Nanobody substitutions at the surface of RlpA

The binder covers a loop-rich patch of aromatic and charged residues on RlpA, a probable endolytic peptidoglycan transglycosylase from the Bacteroidota/Chlorobiota group. All structures and binding changes here are computed, not measured.

Target sequence: MESYSYFPKSFTGKASYYGDQFESRRTANGEIFQQRKLTAAHRDLPFGTMLKVRNLKNQKEVIVRVNDRGPFVAGRVLDLSRSAAEQIGMLRDGVADVEIEILGQE

Starting nanobody: QVQLQESGGGLVQAGGSLRLSCAGSGRLSNFFVVAWFRQAPGKEREFVSSIDMSDGSPVYRDSVKGRFTIARDNAANAVYLQMNSLKPEDTAVYYCAAGYDGSTLDYWGQGTQVTVSS

The two are predicted to dock like this:
Amino acid sequence: MESYSYFPKSFTGKASYYGDQFESRRTANGEIFQQRKLTAAHRDLPFGTMLKVRNLKNQKEVIVRVNDRGPFVAGRVLDLSRSAAEQIGMLRDGVADVEIEILGQE
Amino acid sequence: QVQLQESGGGLVQAGGSLRLSCAGSGRLSNFFVVAWFRQAPGKEREFVSSIDMSDGSPVYRDSVKGRFTIARDNAANAVYLQMNSLKPEDTAVYYCAAGYDGSTLDYWGQGTQVTVSS
């Protein structure tokens, strides 16, 4: 019960998404980052945590797996792969206000 | 190229306090973010706290909120981590890190050991 016992079941904040310069770089959990995969970065959640991310502007949702660390500034809670950001319709905005629900471990 | 150096680590009994300092060979205020991480043996390096260098806004991992305070002192060219109410589980090597954007930390110190005995 170590890692995610410190987080509420859902939380809110701003999400952004990875730039293309990160494609094929190694993430913090050792995977190769791919914009086409549904993945996210979070400061503290265990790798493998599954999140439902809802864009508060349009109510679109995506499920992502945490495989990376960051972002490290106040107000920003998640960085999404481009595919995940596209699925919740945030590419044009660049940043979205989101609600994030922790679904469990995968 | 900026080099970061941590200081202030040591041995302390549970419930005690330590203040860590991060100094840079260049101006720390030129970074967007300065952060503290820690790593215990056999564990993933984990985020502890960060500070936005433009406005001083901090972020804390939940397990240290209310016990740790991050602060900057631009005149002294330093970032501090005040650690109060220390617990044995806070034992780790603590690293200062910095970056020019809010997501990437490209500059790291060599670490300072914090040991909390029960």
């Amino acid at each position: 019960m170590e890692s995610y016992s410190y987080f509420p079941k859902s939380f809110t904040g701003k999400a952004s998404y990875y730039g293309d310069q990160f494609e094929s770089r190694r993430t913090a959990n050792g995977e190769i980052f791919q914009q086409r995969k549904l993945t996210a970065a979070h400061r503290d959640l265990p790798f493998g945590t599954m999140l439902k991310v809802r864009n508060l502007k349009n109510q679109k949702e995506v499920i992502v797996r945490v495989n990376d660390r960051g972002p490290f500034v106040a107000g920003r809670v998640l960085d999404l792969s481009r595919s995940a950001a596209e699925q919740i319709g945030m590419l044009r905005d660049g940043v979205a206000d989101v609600e994030i629900e922790i679904l469990g471990q995968e | 190229q900026v080099q970061l150096q941590e200081s202030g680590g040591g041995l302390v009994q549970a419930g005690g306090s330590l203040r860590l300092s991060c100094a840079g060979s260049g101006r720390l205020s030129n970074f967007f973010v300065v952060a503290w991480f820690r790593q215990a043996p056999g564990k993933e390096r984990e985020f502890v706290s960060s500070i936005d260098m433009s406005d001083g806004s901090p972020v804390y991992r939940d397990s240290v909120k209310g016990r740790f305070t991050i602060a900057r002192d631009n005149a002294a060219n330093a970032v501090y981590l005040q650690m109060n109410s220390l617990k044995p589980e806070d034992t780790a090597v603590y690293y200062c890190a910095a970056g020019y954007d809010g997501s990437t930390l490209d500059y790291w110190g060599q670490g300072t050991q914090v040991t909390v005995s029960s």

Numbering is sequential along each chain, and substitutions are always in the binder. At the start, binder V33, F37, F47, S50 and L105 gather around target F72, while binder E44 and R61 form salt bridges with target R69 and D44, respectively. Each design is made from the best so far, called the working design.

V33N/S50A/L105P changes V33, which touches target F72 and V73, S50, which hydrogen-bonds to the F72 backbone, and L105, which rests against F72. The predicted interaction loses much of its strength against the starting design. No reliable complex emerges, possibly because the pocket around F72 loses both nonpolar surface and a hydrogen bond.

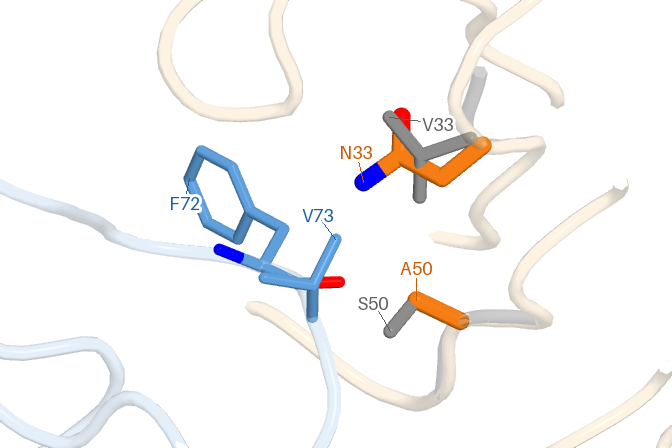
S50A and V33N overlaid on the earlier pose near target F72 and V73, with old side chains gray, new ones orange and target residues blue. Only one of the repeated predictions is pictured each time, with dashes for its possible hydrogen bonds; the description keeps to bonds found in a majority of the models.

S103Y replaces a CDR3 serine that hydrogen-bonds to target R76 and D79. In predicted binding, it is a large step backward from the working design. The model cannot place the binder with confidence; a rigid ring may be too bulky for this polar site.

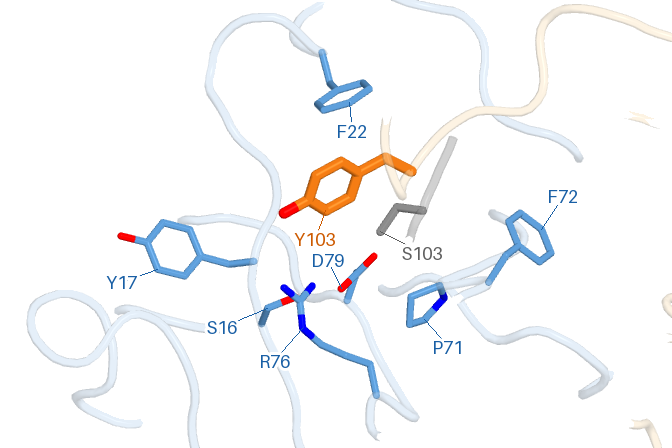
S103Y with target F22, F72, R76 and D79.

S50G/V59T/L105M alters S50 and L105, both against target F72, and V59, which meets target R43, V73 and A74. It leaves the modelled hold on the target far looser. The binding geometry is uncertain, but losing the serine hydroxyl and disturbing nonpolar packing could both contribute.

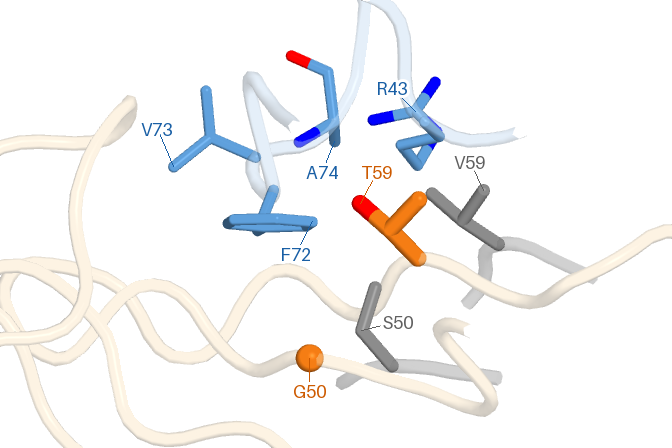
V59T and S50G with target R43, F72, V73 and A74.

G102S adds a side chain to a glycine whose backbone hydrogen-bonds to that of target F72. The model says it strengthens the interface, and it is carried forward. S102 keeps the backbone bond, touches target V73 and hydrogen-bonds to target R76, which binder S103 releases. The added packing probably helps secure CDR3.

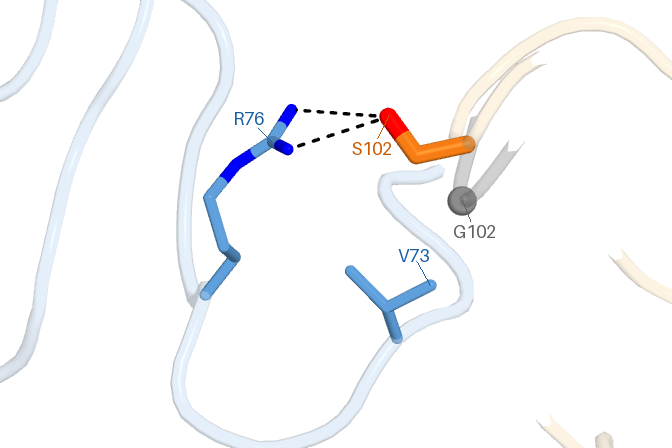
G102S with target V73 and R76.

S57P/P58I/S102D changes S57 and P58, which only graze target A74, and S102, with its contacts to target F72, V73 and R76. Our model estimates greatly diminished binding. It gives no dependable arrangement, so nothing shows aspartate pairing with R76, and moving a proline may also distort CDR2.

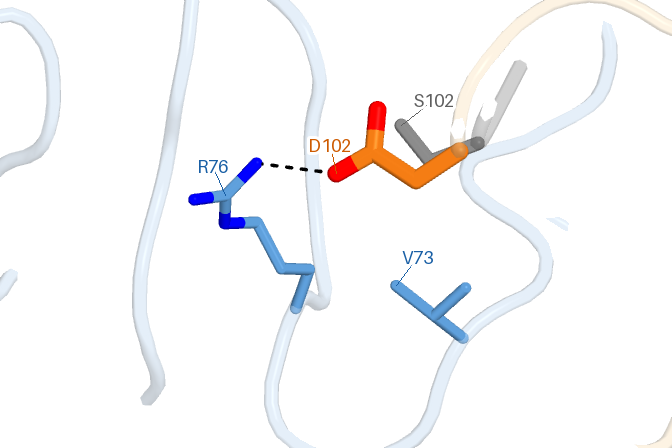
S102D with target V73 and R76.

V59W enlarges the valine lying against target R43, V73 and A74. Predicted recognition of the target is far poorer than in the working design. The binder finds no clear placement, suggesting that tryptophan overfills a space suited to valine.

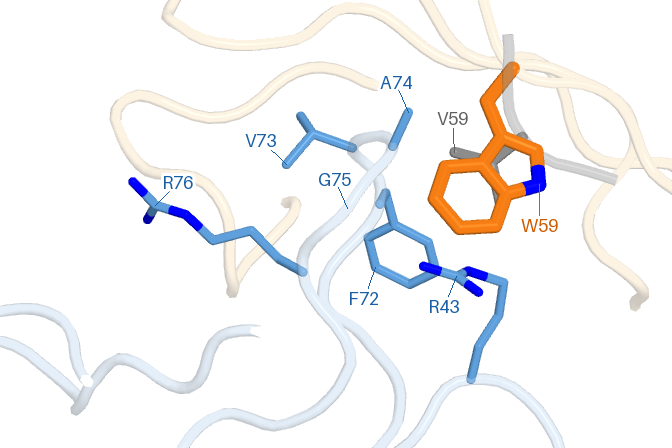
V59W with target R43 and the stretch from F72 to R76.

Y100D/S103T/T104M changes Y100, which has no lasting target contact, S103, hydrogen-bonded to target D79, and T104, which touches target F22. The computed interaction gains strength, making this the working design. T103 leans on target Y18 in place of the D79 bond, M104 reaches target F22 and R25, and binder D101 now meets F22 too. Broader packing is the likely benefit, though no single substitution can be credited.

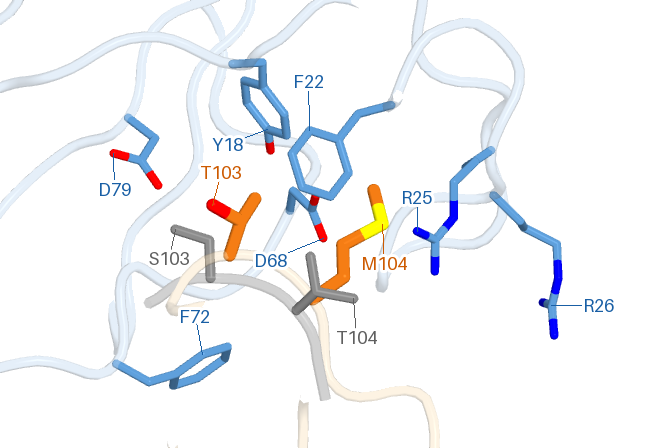
S103T and T104M with target Y18, F22, R25 and D79.

D100R/S102G/M104S reverses the charge of D100, which lacks a stable contact, and trims S102, against target F72 and V73, and M104, against target F22 and R25. For predicted binding, this is a long step backward. The complex is unresolved, leaving both lost packing and the new charge as possible causes.

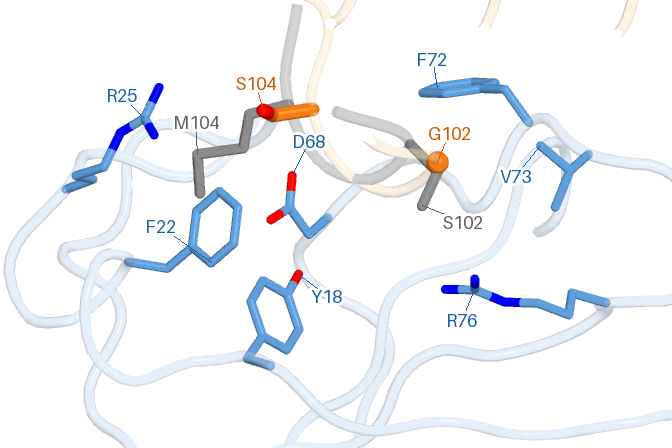
S102G and M104S, from the design that includes D100R, with target F22, R25 and V73.

S102G/M104S trims the same side chains, which touch target V73, F22 and R25, while retaining D100. The modelled hold is again far looser than the working design's. G102 keeps the backbone bond to target F72 but loses V73, S104 keeps F22 but loses R25, and binder D101 leaves F22. The pair is thus costly even without D100R, probably through lost packing.

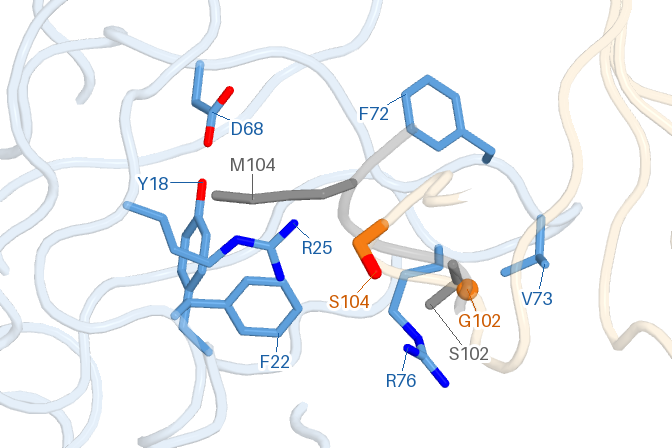
S102G and M104S with target F22, R25, F72 and V73.

S50Y/T103H puts rings in place of S50, bonded to the target F72 backbone, and T103, which touches target Y18. The model says this severely weakens the interface. It yields no trustworthy structure, though crowding at either site is plausible and would agree with S103Y.

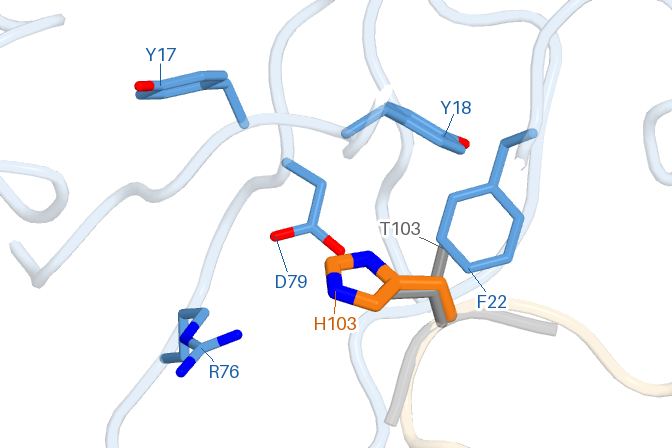
T103H with target Y18, F22, R76 and D79.

V59W/S102P/M104E replaces V59, against target R43, V73 and A74, S102, against target F72 and V73, and M104, against target F22 and R25. Estimated binding falls sharply, and the binder has no settled position. V59W was already damaging alone, and proline lacks the amide hydrogen that the backbone bond to F72 may need.

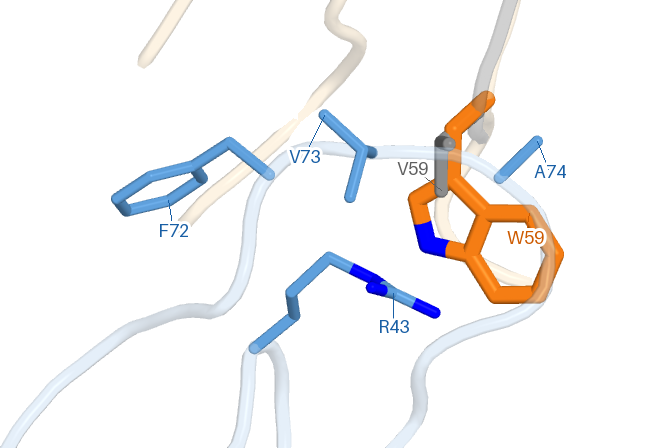
V59W overlaid on the earlier pose with target R43, F72, V73 and A74.

F32L/D101T changes F32 in CDR1, which touches target V73, and D101 in CDR3, which touches target F22. Predicted recognition improves, and both substitutions join the working design. L32 makes no persistent contact, T101 stays on F22, and binder M104 additionally reaches target T27 and F33. CDR3 may settle more closely against this patch, but which substitution allows that is unknown.

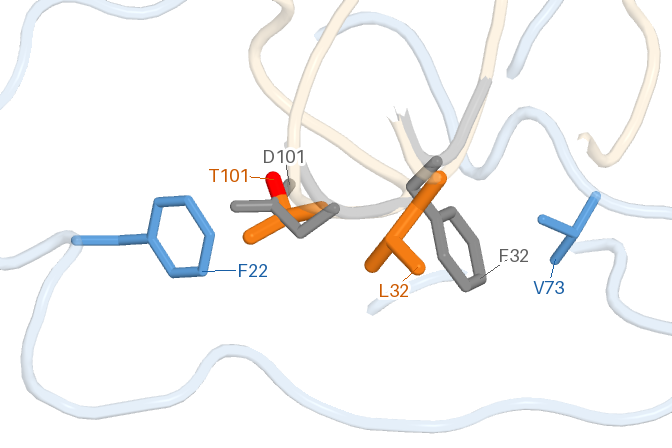
D101T and F32L with target F22 and V73.

V33Y/P58D/D106T alters V33, against target F72, P58, which skims target A74, and D106, which forms a salt bridge with target R25. The computed interaction is far weaker than the working design's. No convincing complex forms; tyrosine could crowd F72, and threonine cannot preserve the salt bridge.

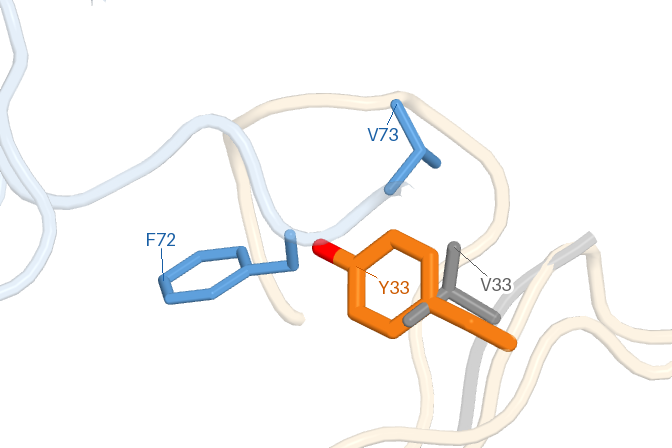
V33Y with target F72 and V73.

P58A/T103S/M104T shrinks P58, near target A74, T103, which touches target Y18 and by now hydrogen-bonds to D79, and M104, which spans target F22, R25, T27 and F33. In predicted binding, it is a major setback. A58 still grazes A74 and S103 keeps the D79 bond, but the Y18 contact disappears, T104 reaches only F22, and binder T101 loses F22. Reduced CDR3 packing is the likely cause.

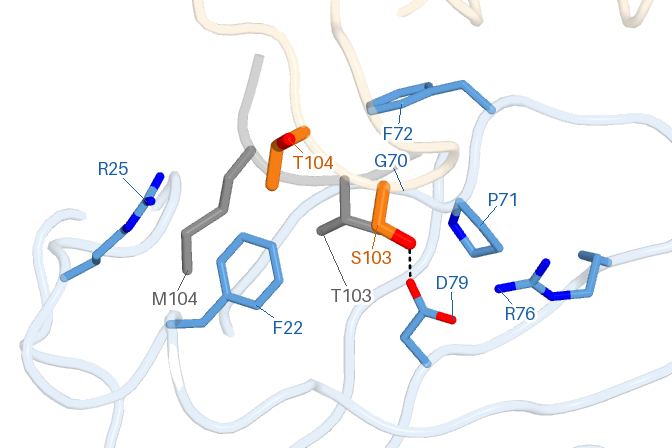
T103S and M104T with target F22, R25 and D79.

D52N/V59E changes D52, at the edge of target V73, and V59, against target R43, V73 and A74. It leaves the expected hold much looser. N52 remains marginal, while E59 keeps R43 and A74, gains a salt bridge to R43 and loses V73, which binder V33 now touches. These contacts hardly explain so large a drop, although partly burying a charge may cost more than the bridge returns.

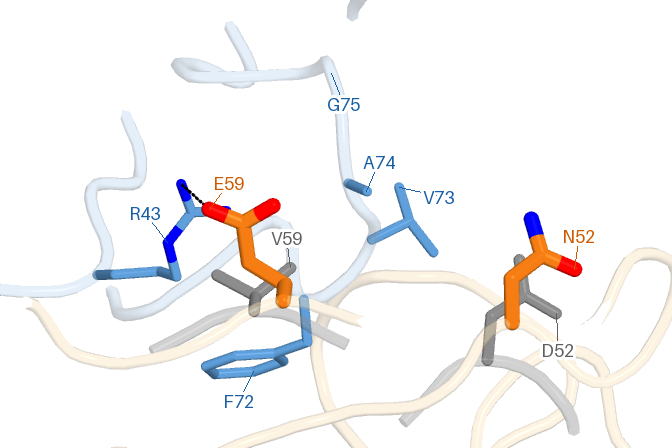
V59E and D52N with target R43, V73 and A74.

S50K/D52F/T103S replaces S50, bonded to target F72, D52, which brushes target V73, and T103, which meets target Y18 and D79. The model says the interface is greatly weakened. With no reliable placement to inspect, one plausible reason is that lysine cannot fit beside F72.

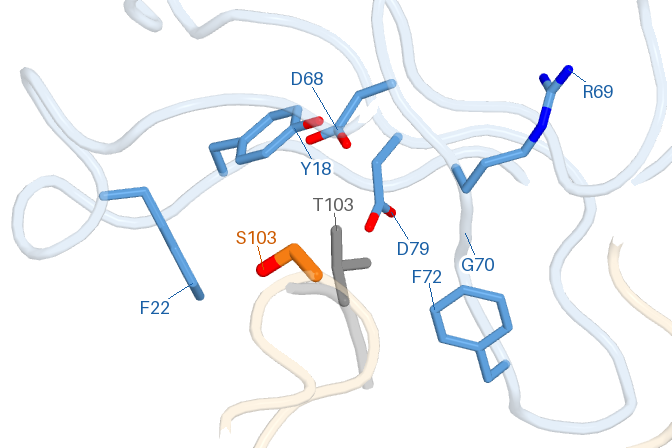
T103S overlaid on the earlier pose with target Y18, F22, F72 and D79.

T101N/T103K changes T101, against target F22, and T103, against target Y18 and D79. Our model estimates about the same binding, so the working design stays. N101 retains F22. K103 lies along Y18, F22 and D79, forms a salt bridge with D79 and hydrogen-bonds to target S16. Those gains may be offset by its closeness to positively charged target R76 and by binder M104 losing target F33.

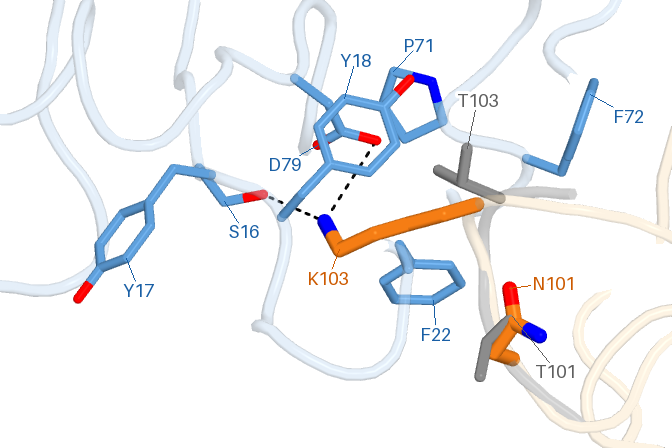
T103K and T101N with target S16, Y18, F22 and D79.

The best design overall carries F32L/Y100D/D101T/G102S/S103T/T104M. It has a confidently modelled interface and is predicted to bind far better than the start.

Final sequence: QVQLQESGGGLVQAGGSLRLSCAGSGRLSNFLVVAWFRQAPGKEREFVSSIDMSDGSPVYRDSVKGRFTIARDNAANAVYLQMNSLKPEDTAVYYCAAGDTSTMLDYWGQGTQVTVSS

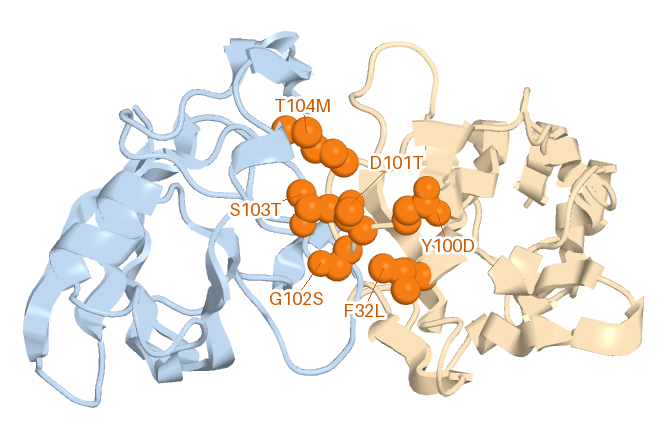
The final complex, with the target pale blue, the binder pale orange and side chains that differ from the start as orange spheres.

The predictions favor a binder that encloses target F72 with nonpolar V33, F37, F47 and L105 and a small, hydrogen-bonding S50. Compact, nonpolar binder V59 suits the surface at target R43, V73 and A74. The salt bridges from binder E44 and R61 persist, though neither position was varied.

In CDR3, they favor S102, which bonds to the target F72 backbone and R76 while touching V73, and a long, flexible M104 across target F22, R25, T27 and F33. Binder T103 combines packing on target Y18 with a hydrogen bond to D79, and lysine is tolerated there alongside N101. Binder T101 on target F22 and binder D106 paired with target R25 complete the patch.

The predictions argue most directly against large aromatics at binder positions 59 and 103. From combined substitutions, they also discourage replacing V33 or S50, putting a charge at 59, and shortening the side chains at 102 and 104.